Side-chain recognition between a nanobody and an XRE family regulator

The target is an XRE family transcriptional regulator from Bacteroidaceae, possibly a single domain of it.

Target sequence: MIHIGQLIESELHRQERSVSWFAQKLCCERTNVYSIFKRKSIDTALLIRICQILHYDFFAVYSLKLEIKDQVATNPVQ

Starting nanobody, numbered sequentially rather than by an antibody scheme: DVQLQASGGGSVQAGGSLRLSCVASQNVDSFAVMGWYRQVPGSQRERVALIFPIGTDYAGSVEGRFTISRDNAKNSIYLQMNNLKPEDSAVYYCRAHRMSSYWGQGTQVTVSS

All structures and binding outcomes here are computer predictions, not measurements.

The first step, A32M+H97N, is computed to weaken binding. In the parent sequence, Ala32 of CDR1 rests against the target's Tyr56, while His97 of CDR3 hydrogen-bonds to the target's Asp57 and touches its Ala60. The variant has no reliable bound structure, so neither substitution can be singled out, and both are dropped.

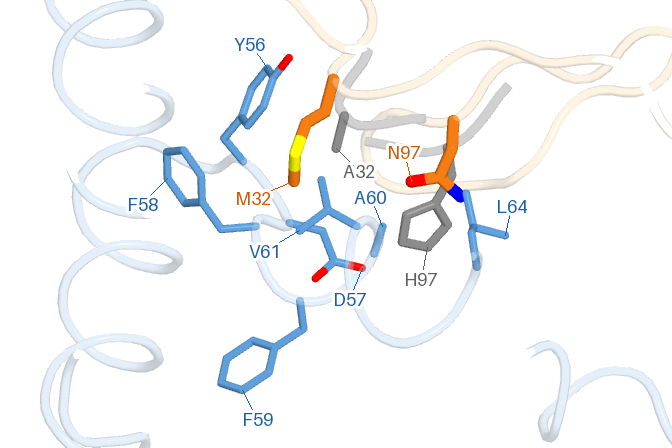
A32M+H97N near target Tyr56, Asp57 and Ala60, with old side chains in gray, new ones in orange and target residues in blue. The close-ups each come from a single predicted structure, whose polar contacts are dashed; a bond that most other predictions lack is treated as absent in the text.

Scoring A32W+M99L suggests much poorer binding. Met99, in CDR3, lies along the target loop formed by His55, Tyr56 and Asp57, which Ala32 also touches. A bulky indole may crowd this loop, or branched leucine may follow it less well than flexible methionine, but the variant cannot be placed securely enough to tell.

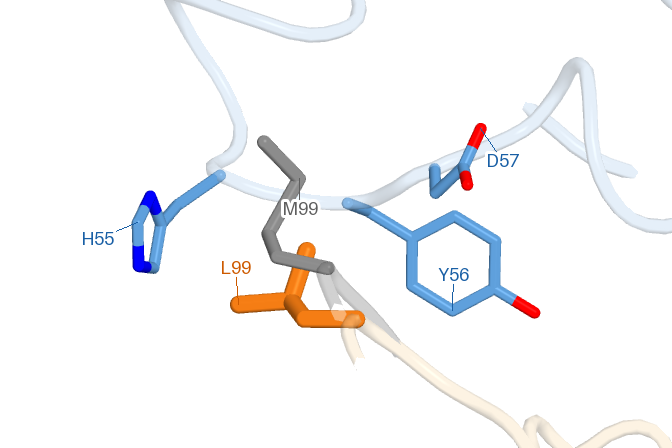
M99L beside target His55, Tyr56 and Asp57.

For F52A+P53L+R95N+M99S, predicted binding is about steady. The CDR2 residues Phe52, formerly against target Val61 and Lys65, and Pro53, against Leu7, give way to side chains that only graze the target. Asn95 lacks the salt bridge from Arg95 to target Glu67, and Ser99 merely brushes His55. The nanobody shifts, however, and its Ile54 gains target Ile2, Val61 and Lys65, which may offset the losses. The parent sequence stays.

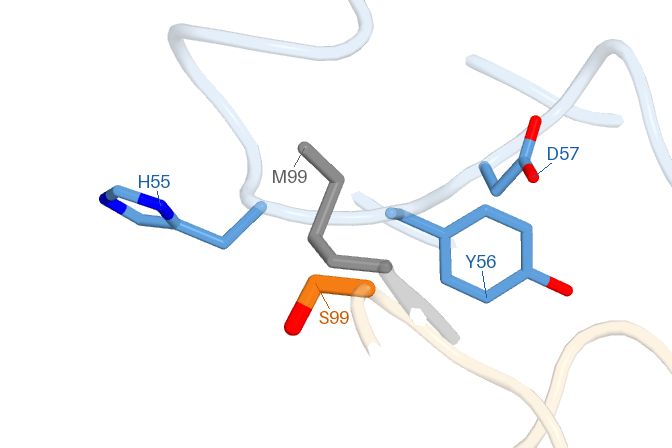
M99S with the target loop residues His55, Tyr56 and Asp57.

As far as predicted binding goes, A32S+F52M+P53F+H97Q is strongly detrimental. The substitutions touch all three CDRs, altering residues that meet target Tyr56, Val61, Leu7 and Asp57, respectively. Glutamine can donate a hydrogen bond, as His97 does, but with a different reach and shape. No dependable complex emerges to show which change matters.

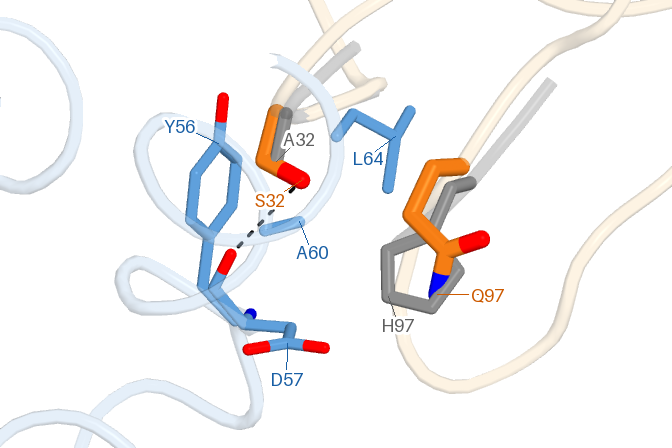
A32S+H97Q near target Tyr56, Asp57, Ala60 and Leu64.

The P53K variant's predicted affinity probably stays level with that of the parent sequence. Lysine keeps proline's contact with target Leu7, reaches Tyr56 and forms a salt bridge with Glu11. It also brings its positive charge close to the target's Arg14, so attraction and repulsion may roughly cancel. The substitution is not adopted.

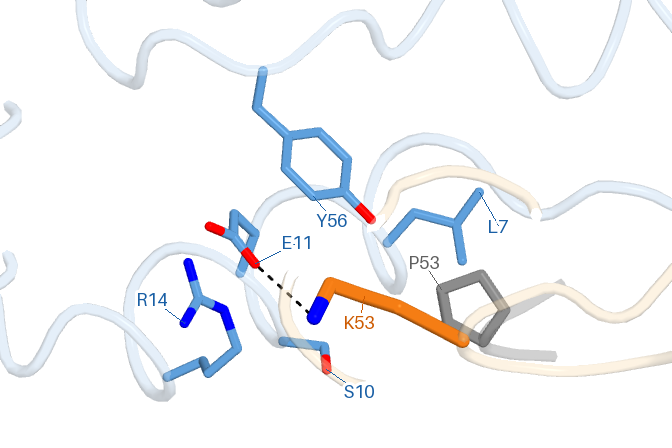
P53K among target Leu7, Glu11, Arg14 and Tyr56.

The next step, S30T+P53I, gives weaker computed binding. In CDR1, Thr30 leans on the target's Arg14 just as serine does, while Ile53 contacts target Tyr56 in place of Leu7. Both new side chains branch next to the backbone and could alter how their loops sit, but the contacts offer no clear explanation for the decline.

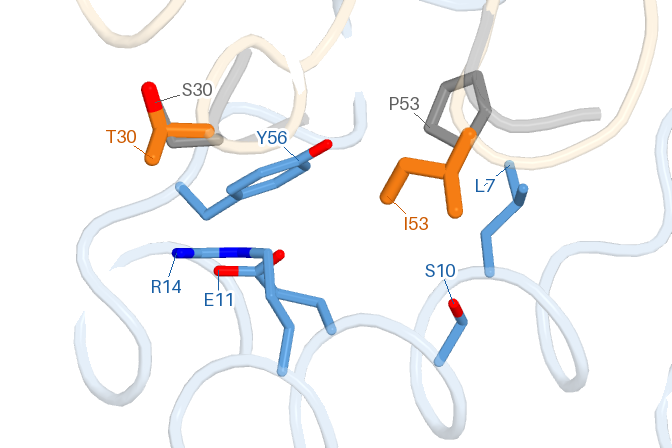
S30T+P53I near target Leu7, Glu11, Arg14 and Tyr56.

Scoring P53A+I54L+R95T+H97Q points to far poorer binding. In the parent sequence, Pro53 and Ile54 cover the target's Leu7, and Arg95 and His97 engage the acidic Glu67 and Asp57. The variant's position on the target is uncertain. Arg95 is also lost, without net cost, in the F52A+P53L+R95N+M99S variant, whereas every His97 substitution so far accompanies a decline. This casts suspicion on position 97 without isolating it.

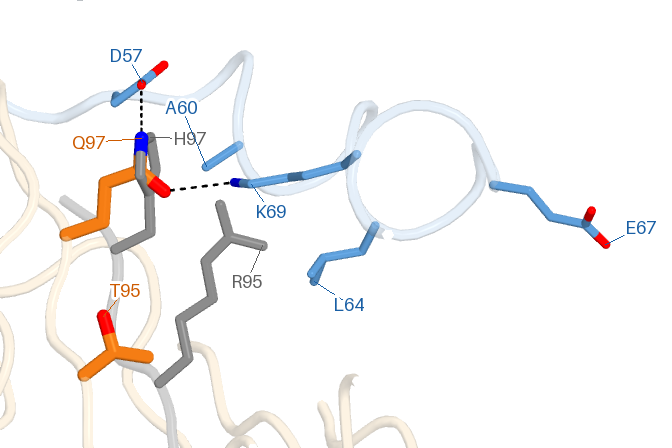
R95T+H97Q with target Asp57, Ala60, Leu64 and Glu67.

For D29W+F31L+I54E+D57A, binding is predicted to be lower. In CDR1, Asp29 and Phe31 only skim target Arg14 and Tyr56. In CDR2, Ile54 sits against target Gln6 and Leu7, and the nanobody's own Asp57 against Lys65. A carboxylate at position 54 would be a poor partner for leucine, but with four changes and no trustworthy complex, that remains conjecture.

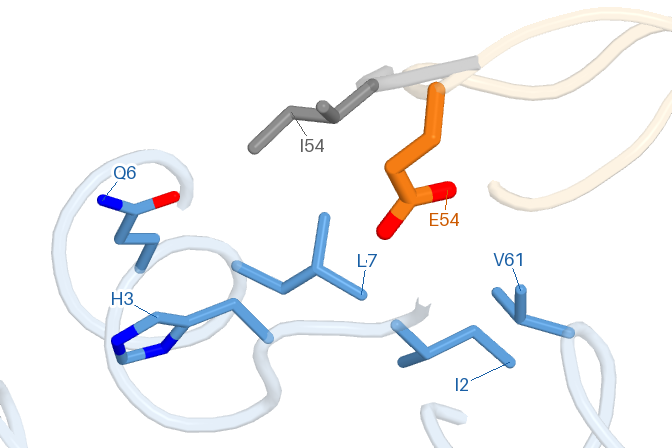
I54E near target Ile2, Gln6, Leu7 and Val61.

As far as modelled binding goes, A32V is beneficial. Alanine touches only target Tyr56, whereas valine's two extra methyl groups extend the contact to Asp57 and Ala60. It probably fills a small space where the target loop meets the following helix. The gain comes despite the loss of two framework contacts, from Gln44 to the target's Asp70 backbone and from Trp103 to its Pro76. The parent sequence now includes A32V.

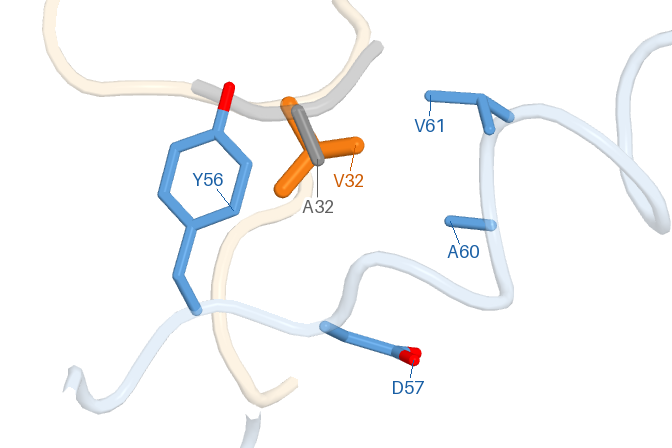
A32V beside target Tyr56, Asp57, Ala60 and Val61.

The V33M+F52M+P53N+R98Y variant's expected affinity probably sinks far below that of the parent sequence. Val33 of CDR1 and Phe52 normally bear on the target helix, at Leu64 and at Val61 and Lys65, while Pro53 now makes only glancing contact. Arg98 of CDR3 lies against target Tyr56 and shares a backbone hydrogen bond with Asp57. Both helix and loop contacts are thus put at risk, and the modelling finds no convincing arrangement.

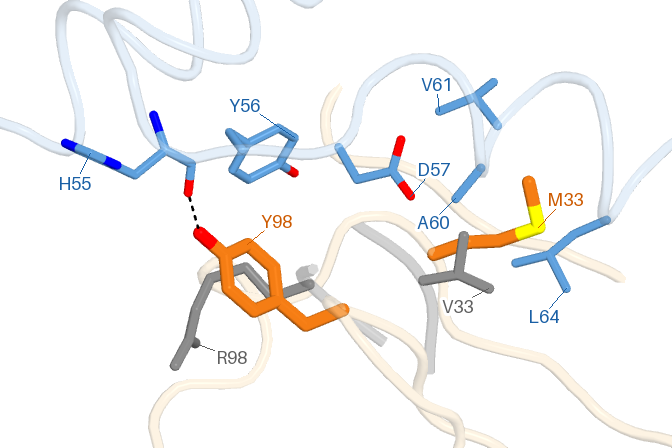
V33M+R98Y near target Tyr56, Asp57, Ala60 and Leu64.

Computed binding for F31W+R98E is weaker. Trp31 is as marginal against target Tyr56 as phenylalanine is. Glu98 gives up arginine's contact with that ring and the backbone bond to target Asp57, and its neighbours loosen too: His97 leaves Asp57 and Met99 leaves His55. Added contacts from Val33, Leu50 and Ile54 do not make up the difference. A plausible cause is that the new negative charge is unwelcome beside the target's aspartate.

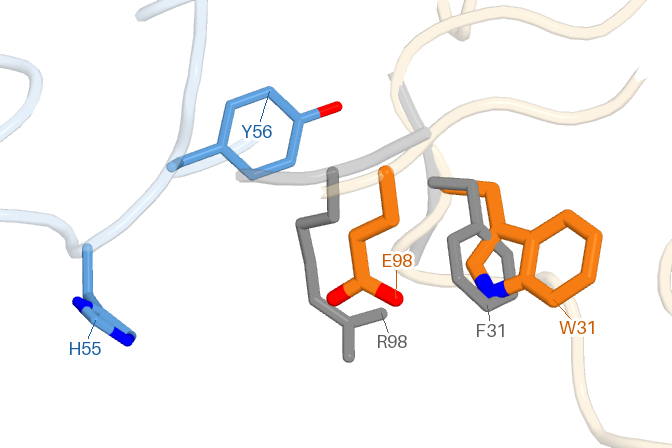
F31W+R98E with target His55 and Tyr56.

Scoring R98P suggests much poorer binding, and here one substitution is responsible. Proline has no amide hydrogen to donate, restricts the backbone, and cannot reach along target Tyr56 as arginine does. Although the variant yields no firm structure, it likely disrupts the main-chain pairing between CDR3 and the target's Asp57.

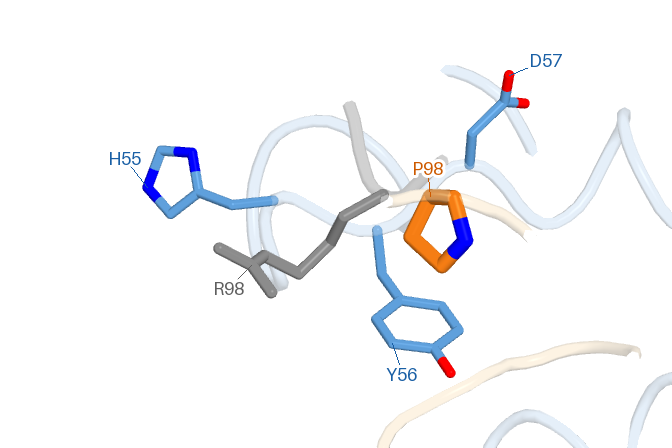
R98P beside target His55, Tyr56 and Asp57.

For L50Y+P53M+D57P+Y58M, all in CDR2, predicted binding is much higher. Leu50 touches only target Leu64, whereas tyrosine spans Leu64 and Ile68, a turn apart on the helix. Met53 and Pro57 make no lasting contact, and Met58 just grazes target Lys65 and Ile68. The nanobody also repositions: the Phe31 backbone hydrogen-bonds to target Tyr56, and framework Arg47 gains Leu64 and a salt bridge with Glu67, while Arg95 leaves Leu64. The aromatic ring is an attractive explanation, though this step cannot separate the four substitutions. All enter the parent sequence.

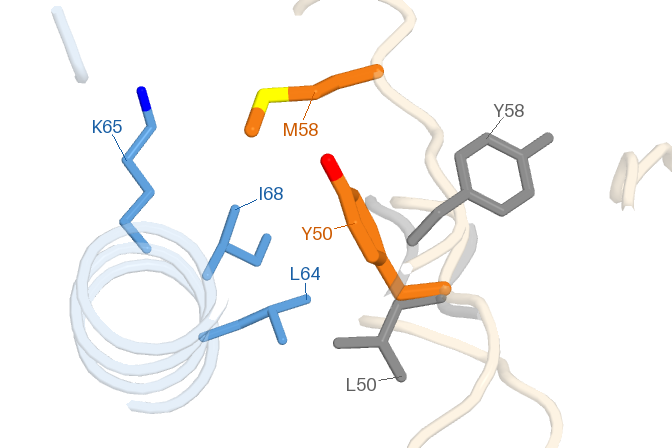
L50Y and Y58M near target Leu64, Lys65 and Ile68, with the old nanobody laid onto the new pose.

As far as computed binding goes, V32A+Y50L, which restores two starting residues, is strongly detrimental. Alanine still touches target Tyr56, as valine does in this pose, but Leu50 holds only Leu64 and loses Ile68. The nanobody moves, and its Arg47 comes away from Leu64. Reduced hydrophobic coverage of the helix may explain the result, although the smaller residue at position 32 could contribute.

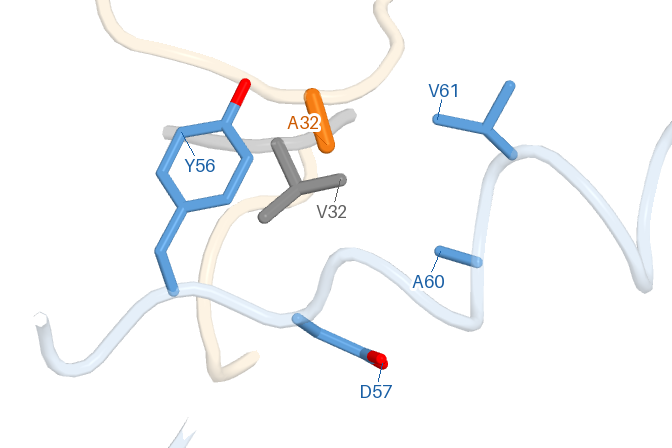
V32A with target Tyr56, Asp57, Ala60 and Val61.

The V32I+R98H variant's predicted affinity probably falls well short of that of the parent sequence. Ile32 reaches target Asp57 and Ala60 as well as Tyr56. His98 keeps the backbone bond to Asp57 but loses arginine's contact with Tyr56. That loss may be costly, or isoleucine may be too large for the site. Either way, the added contacts do not guarantee a better fit.

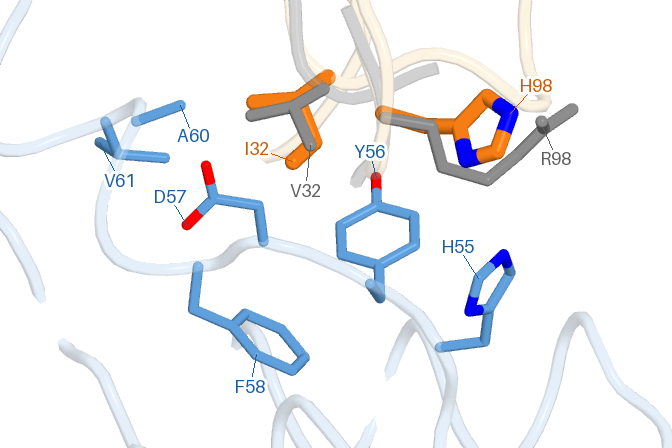
V32I+R98H among target His55, Tyr56, Asp57 and Ala60.

With Y50G+H97R, binding is computed to be weaker. Glycine removes the ring that covers target Leu64 and Ile68, leaving only a faint contact with Leu64. Arg97 replaces histidine's hydrogen bond to target Asp57 with a salt bridge. In the shifted complex, Val33 gains target Ala60, but Arg98 approaches the like-charged Arg14. Whatever the new ion pair contributes, it apparently cannot offset the other changes.

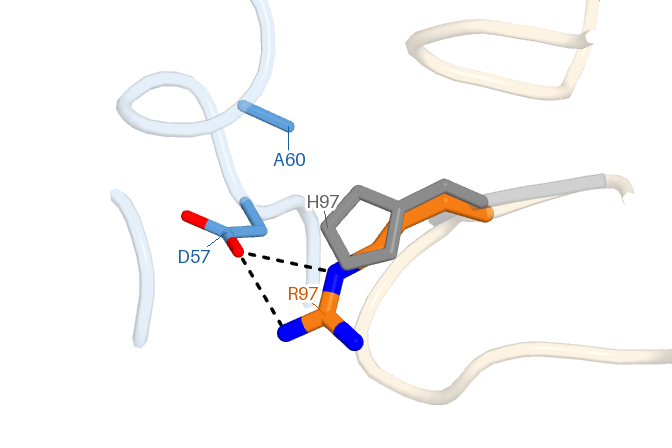
H97R beside target Asp57 and Ala60.

Scoring V33I+F52V suggests better binding. Ile33 keeps valine's contact with target Leu64 and adds Ala60. Phe52, by now lying against Leu64 and Lys65, becomes a valine that only lightly meets Val61 and Leu64, and the pose adjusts. Enlarging one side chain while trimming the other may let the nanobody settle better on the helix, but neither is tested alone. Both are carried into the parent sequence.

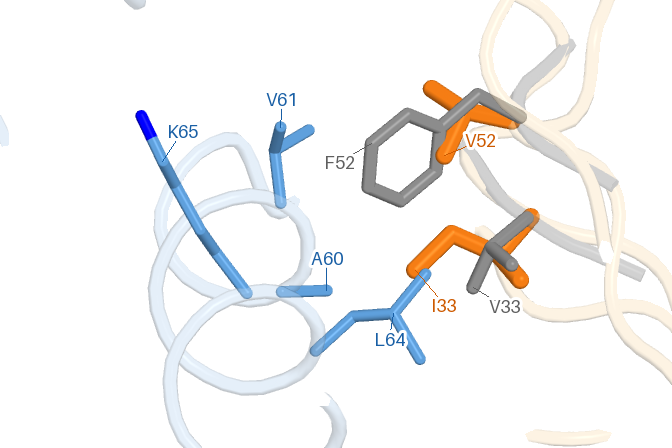
V33I+F52V with target Ala60, Val61, Leu64 and Lys65.

For Y50L alone, predicted binding is much lower. Leucine again keeps target Leu64 and loses Ile68. Val52 moves closer against Leu64 without rescuing the design, and Arg98 comes near the target's positively charged Arg14. This step isolates position 50 and supports the inference that tyrosine matters because it spans both hydrophobic residues. Tyr50 stays.

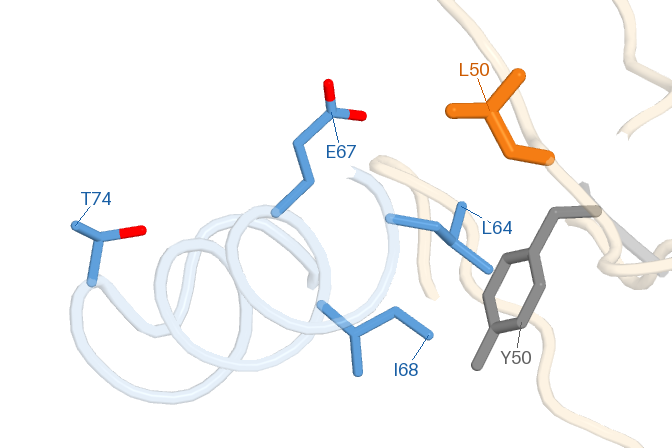
Y50L near target Leu64, Glu67 and Ile68.

The best design overall carries A32V+V33I+L50Y+F52V+P53M+D57P+Y58M. It is predicted to bind far better than the starting nanobody, and its interface is modelled with confidence.

Final sequence: DVQLQASGGGSVQAGGSLRLSCVASQNVDSFVIMGWYRQVPGSQRERVAYIVMIGTPMAGSVEGRFTISRDNAKNSIYLQMNNLKPEDSAVYYCRAHRMSSYWGQGTQVTVSS

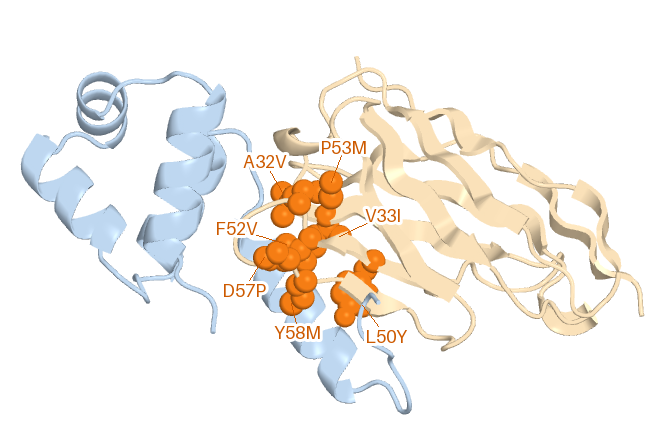
The whole final complex, with the target in pale blue, the nanobody in pale orange and side chains that differ from the start as orange spheres.

The predictions favor a binder that covers the hydrophobic face of one target helix while holding the loop before it. On the helix, the target's Leu64 and Ile68 call for a broad side chain at nanobody position 50, where tyrosine clearly outperforms leucine. Ile33 covers target Ala60 and Leu64, favored together with a small valine at position 52, and Arg47 supplies a positive partner for Glu67. On the loop, compact Val32 fits against target Tyr56 and Asp57, the Phe31 backbone bonds to Tyr56, and the original His97, Arg98 and Met99 provide hydrogen bonds to Asp57 and contact from His55 to Asp57. Ile54 adds a nonpolar contact with target Leu7 and its surroundings.

The clearest things to avoid, by these predictions, are proline at position 98 and a return to leucine at position 50. Evidence from combined substitutions also argues against an acidic residue at 98, replacing His97, or going larger than valine at 32. New salt bridges, from positions 53 and 97, bring no net predicted gain in the variants tried, and positive charge near the target's Arg14 warrants caution.